# A helical minibinder against ThiS from Rothia

Our target was the thiamine biosynthesis protein ThiS from Rothia: MIITYNGEPLTTNAPTVFDLVMDQFGTENGVAVALNRSIVPRSTWLDVPLHEGDRVDALTAVQGG

The starting design was a minibinder of 82 residues: SEKEKEARQAYDEFLAAVRIVLGMPEGADTSGITPESLKAAAERKKAEVAEKDPGSQEGLDARDAYQLVIDRLDDIIRKARQ

Picture the site as a patch of strands bordered by loops and a short helix. The target's strands presented V31, A32, A34 and L59 beside the acidic D57. Its loops supplied R37, I39, P41 and R55, and its helix carried R42 and S43. The binder met this surface with helix 1, the loop after it, and helix 3.

Every structure and effect on binding here was computed rather than measured, so take each as a plausible guess. We will compare each trial with the baseline, meaning the best design up to that point.

## The helices over the target's strands

Trial 1 made the mutation D75K in binder helix 3, where the aspartate had no lasting contact with the target. Predicted binding stayed about the same. The lysine formed a hydrogen bond to the backbone of target A61, but a bond at the rim may be worth little more than the bonds to water it replaces. The baseline kept D75.

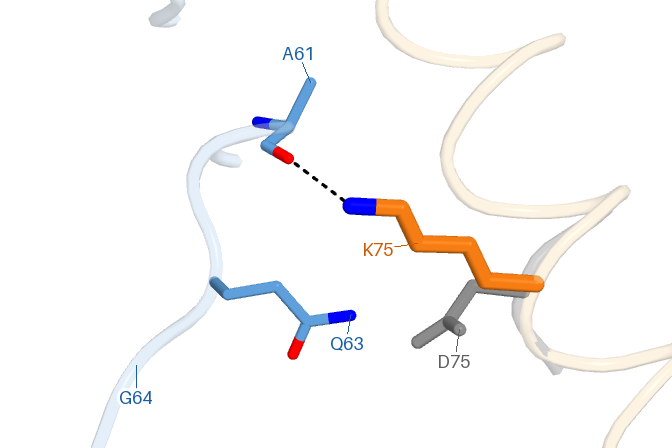
Binder mutation D75K is shown with the old side chain in gray, the new one in orange, and target A61, Q63 and G64 in blue. Only one of the repeated predictions is pictured each time, with dashes for its possible hydrogen bonds; some don't hold up in repeat predictions, and the text doesn't count them.

In trial 2, A65K replaced a helix 3 alanine that rested against target A32 and I39. This was predicted to impair binding severely, and the alanine stayed. The variant could not be placed reliably on the target, so we have no new contacts to read. A long, charged side chain probably could not fit where a methyl group had met a nonpolar surface.

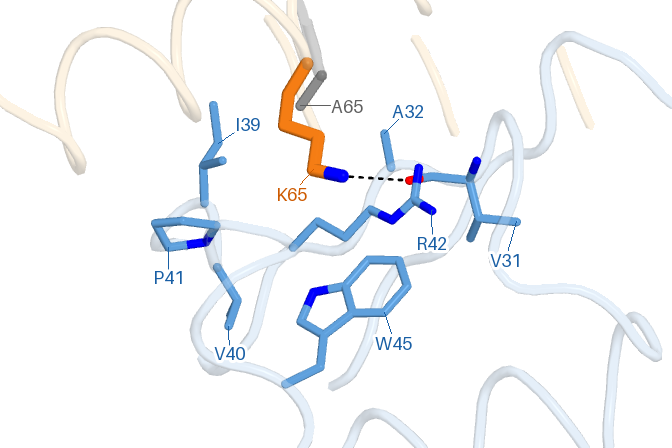
Binder mutation A65K is shown with target V31, A32, I39, P41 and nearby residues.

Trial 3 took us to helix 1 with E13D, shortening a glutamate that lay against target L59. The mutation was predicted to stabilize the complex, and it entered the baseline. The aspartate only grazed target L59 and Q63, so no added contact explains the gain. Perhaps the shorter side chain kept its charge from crowding the leucine.

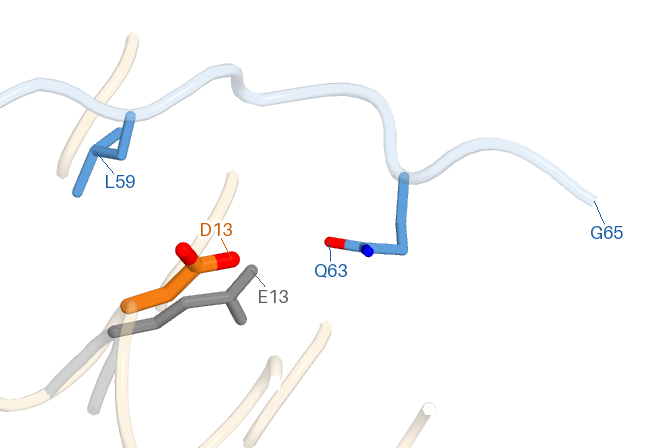
Binder mutation E13D appears beside target L59, Q63 and G65.

## Around the rim

Trial 4, P25E, changed a proline in the binder's loop that brushed target R37. Binding was predicted to be essentially unchanged, and the proline remained. Notice that the glutamate did lie against R37 and form a salt bridge with it. The cost of ordering flexible side chains and displacing their water may have offset the attraction.

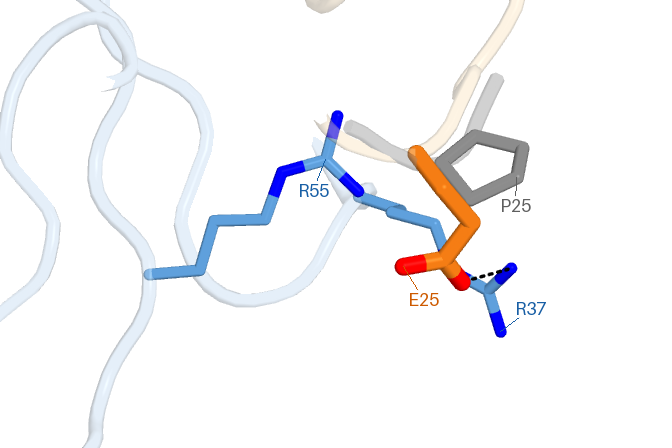
Binder mutation P25E is drawn with target R37 and R55.

Trial 5 combined two helix 1 mutations, Q9E/D13H. Both original residues lightly touched target Q63, and D13 also skimmed target L59. The pair was predicted to destabilize the complex greatly and was dropped. No dependable bound arrangement emerged. A ring at position 13 might have crowded L59, but we cannot separate that from the new charge at position 9.

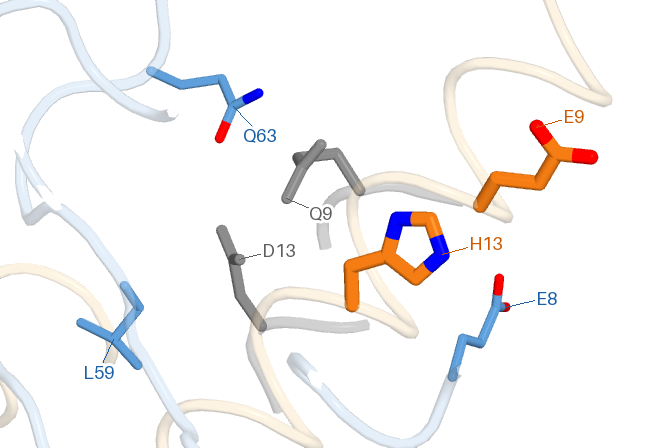
Binder mutations Q9E/D13H are laid onto the earlier design's pose, with target E8, L59 and Q63.

In trial 6, E58K reversed the charge of a helix 3 residue that leaned on target P41. The predicted effect on binding was negligible, so E58 stayed. The lysine still met P41 and also reached target T44, while binder E26 moved its packing from target G7 to R55. The sign of the charge at position 58 seemed to matter little.

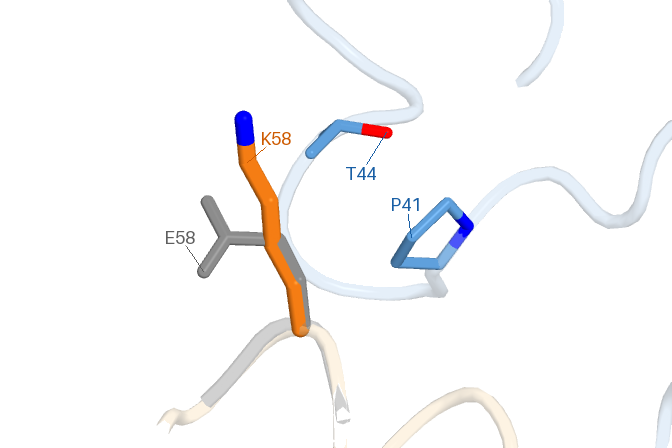
Binder mutation E58K is shown near target P41 and T44.

## The strand face and the neighboring helix

Trial 7 was A16T, at a helix 1 alanine just within reach of target N6, D57, A58 and L59. It was predicted to improve binding, and T16 joined D13 in the baseline. The threonine settled against D57 and L59. Binder D13 now packed against L59 too, while binder I20 lost that contact. The slightly larger side chain likely filled a gap, its methyl and hydroxyl suiting a partly nonpolar, partly polar surface.

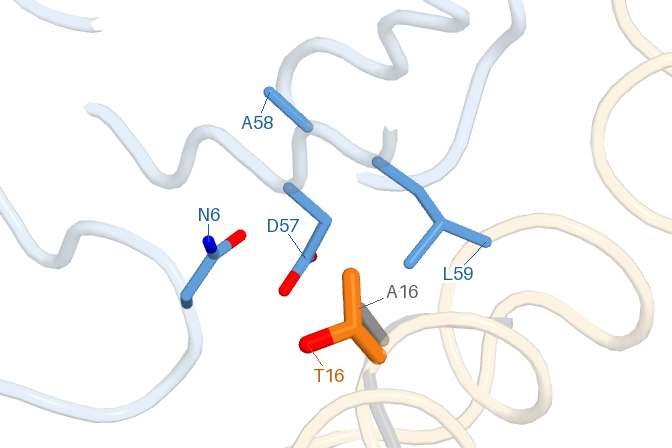
Binder mutation A16T appears with target N6, D57, A58 and L59.

Trial 8 brought D61G/A62D to helix 3. D61 had rested on target P41 and R42, hydrogen bonding to the backbone of R42 and S43 and to the S43 side chain. A62 had grazed target I39. The result was a large predicted impairment of binding, and neither mutation was kept. The glycine lost those hydrogen bonds, the new aspartate only skimmed I39 and P41, and binder E58 and A65 came away from target P41 and A32, respectively. Removing a polar anchor and placing a charge beside nonpolar residues could both have contributed.

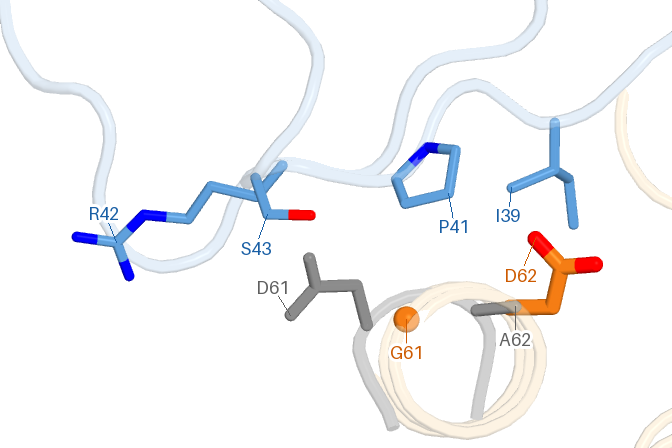
Binder mutations D61G/A62D are drawn with target I39, P41, R42 and S43.

## The edges near target Q63 and R37

In trial 9, Q9K replaced a helix 1 glutamine that had no persistent target contact in this baseline. The complex was predicted to be about as stable as before, and Q9 was retained. The lysine just reached target Q63. Elsewhere, the backbone of binder G23 hydrogen bonded to target R37, and binder R72 met target A61, with no evident benefit.

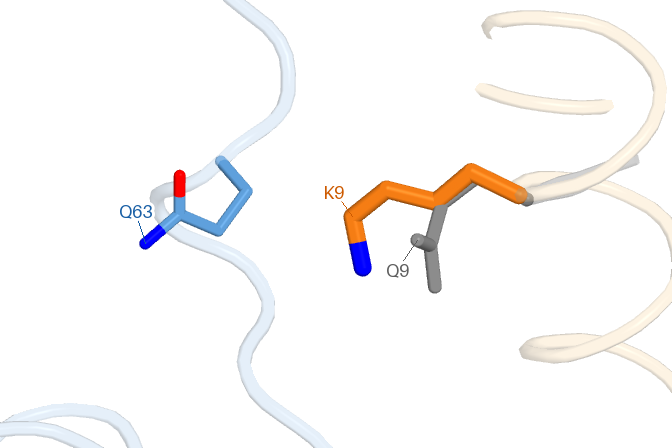
Binder mutation Q9K is shown beside target Q63.

Trial 10 returned to the loop with P25Q, where the proline made glancing contact with target R37 and R55. Predicted binding hardly moved, and the baseline stood. The glutamine lay against R37, which also gained a hydrogen bond from the backbone of binder G23. As with glutamate, closer contact here seemed to add little.

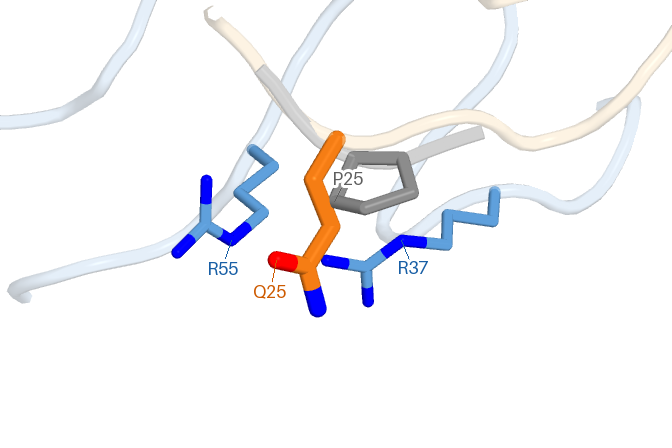
Binder mutation P25Q appears with target R37 and R55.

Trial 11 was G23Y/E58G. The loop glycine had brushed target R37, and the helix 3 glutamate had rested on target P41. Together they were predicted to destabilize the complex severely, so both mutations were discarded. The tyrosine packed against R37, while G58 kept only a light touch on P41. The loop may have needed glycine's backbone freedom, or the new glycine may have loosened helix 3. This trial could not tell those apart.

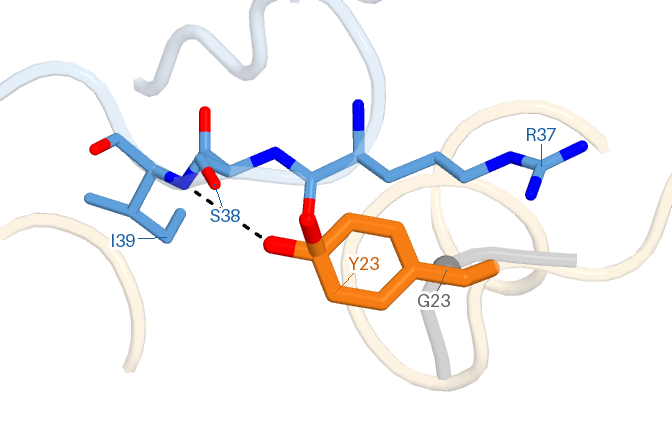
Binder mutation G23Y is drawn with target R37, S38 and I39.

## The surface from target P41 to L59

In trial 12, T16L/D61W changed both contacting helices. T16 had sat against target D57 and L59, and D61 had hydrogen bonded to target R42 and S43. This combination was predicted to impair binding greatly and was not carried forward. The leucine touched target N6, D57 and L59, and the tryptophan covered P41, R42 and S43 without the hydrogen bonds. Their loss, shared with trial 8, is a likely cause, though the leucine may also have played a part.

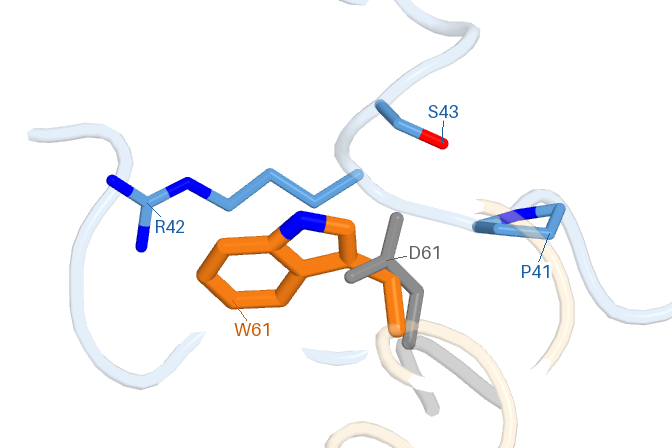
Binder mutation D61W is shown with target P41, R42 and S43.

Trial 13 was D13Y/A40E. Binder D13 lay against target L59, while A40, in helix 2, had no regular partner on the target. The pair was predicted to destabilize the complex, leaving the baseline as it was. The tyrosine still met L59, and E40 found no steady contact, so the contacts offer little explanation. A preference for a short residue at position 13 would fit the glutamate, histidine and tyrosine variants, although neither ring was tested alone.

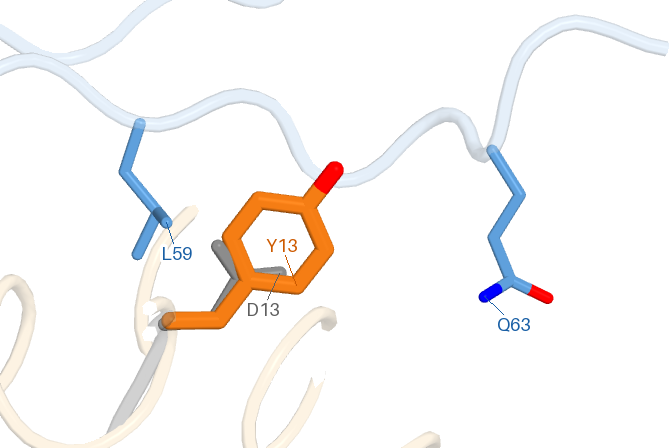
Binder mutation D13Y appears beside target L59 and Q63.

Trial 14 put two isoleucines into helix 3 with A62I/L68I. The alanine had only skimmed target I39, and the leucine had covered target G30, V31 and A32. The mutations were predicted to improve binding, and both entered the baseline. I62 packed against target I39 and P41, while I68 kept the leucine's partners and added target T60 and A61. Binder I20 and R72 also gained packing, on I39 and A61 respectively. A fuller nonpolar fit probably helped, but the credit belongs to the pair.

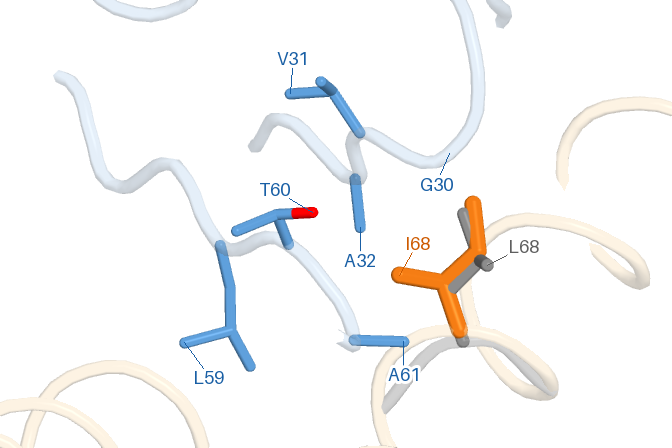
Binder mutation L68I is drawn with target G30, V31, A32, L59, T60 and A61.

## Contacts at target P41, R37 and D57

Trial 15 tested E58G alone, removing the side chain that leaned on target P41. Predicted stability was little changed, and the baseline kept E58. The glycine scarcely reached P41, so that packing seemed dispensable here. This casts suspicion on G23Y in trial 11, with one caution: binder I62 now also covered P41 and may have cushioned the loss.

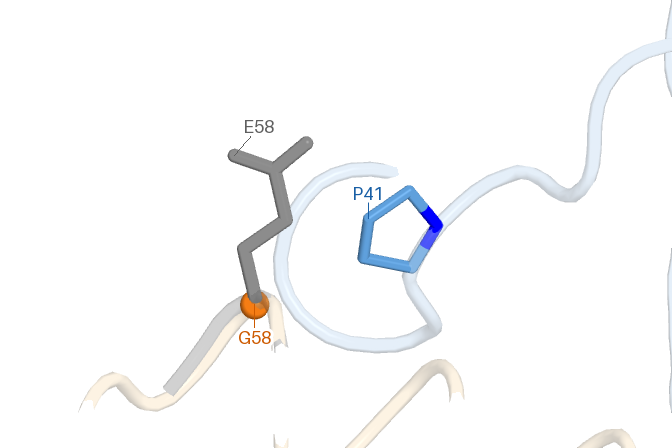
Binder mutation E58G is shown next to target P41.

Trial 16 repeated P25E, now in a baseline whose proline rested against target R37. It was predicted neither to improve nor to impair binding appreciably, so P25 stayed. This time the glutamate merely brushed R37, and binder E26 drew away from target T4 and D57. With or without a salt bridge, glutamate at position 25 seemed to offer no advantage.

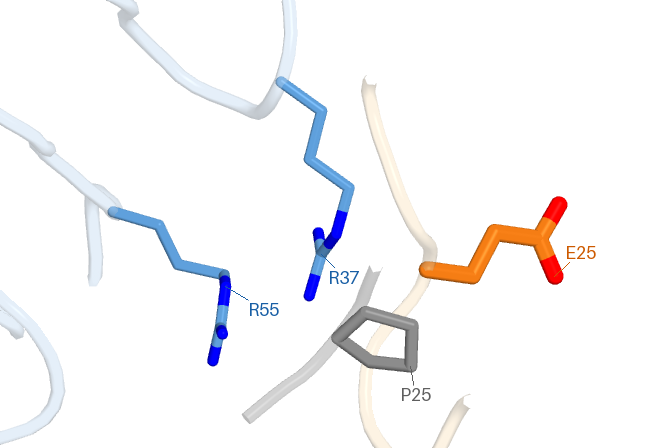
Binder mutation P25E appears near target R37 and R55.

In trial 17, R19M replaced a helix 1 arginine that lay against target D57, formed a salt bridge with it, and hydrogen bonded to the backbone of target N6. The mutation was predicted to impair binding severely, and R19 remained. The methionine held no lasting contact, and the binder shifted on the target. Its D13 and T16 left target L59, which met binder F14 and A17 instead. The arginine's charged tip had probably helped to hold helix 1 in register.

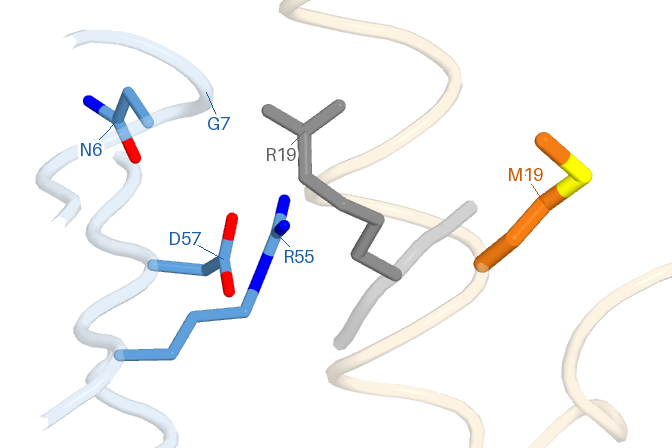
Binder mutation R19M is drawn with target N6, G7, R55 and D57.

## The interface as a whole

The best design carried E13D/A16T/A62I/L68I, which together were predicted to improve binding greatly over the start.

Here is its sequence: SEKEKEARQAYDDFLTAVRIVLGMPEGADTSGITPESLKAAAERKKAEVAEKDPGSQEGLDIRDAYQIVIDRLDDIIRKARQ

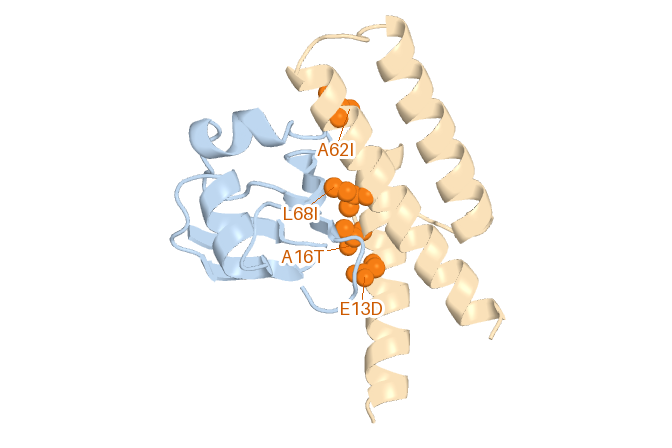
The whole final complex is shown with the target in pale blue, the binder in pale orange, and the side chains changed by E13D/A16T/A62I/L68I as orange spheres.

So what did this target want from a binder? The predictions favored polar anchors on either side of a closely fitted nonpolar patch. One was an arginine at binder position 19, paired with target D57 and the N6 backbone. The other appeared to be an aspartate at 61, hydrogen bonded to target R42 and S43, though it was only ever replaced alongside another mutation.

Between them, the predictions favored a small alanine at binder position 65, over target A32 and I39, with isoleucines at 62 and 68 as a pair. Near target L59, they preferred threonine at 16 and a short aspartate at 13. The single mutations at binder positions 9, 25, 58 and 75 made little predicted difference, even when they added a hydrogen bond or salt bridge.

The predictions argued against a long, charged residue at 65 and against losing the arginine's polar contacts at 19. Less directly, they warned against giving up the hydrogen bonds at 61, placing a charge at 62, or putting bulky rings at 13 or 23.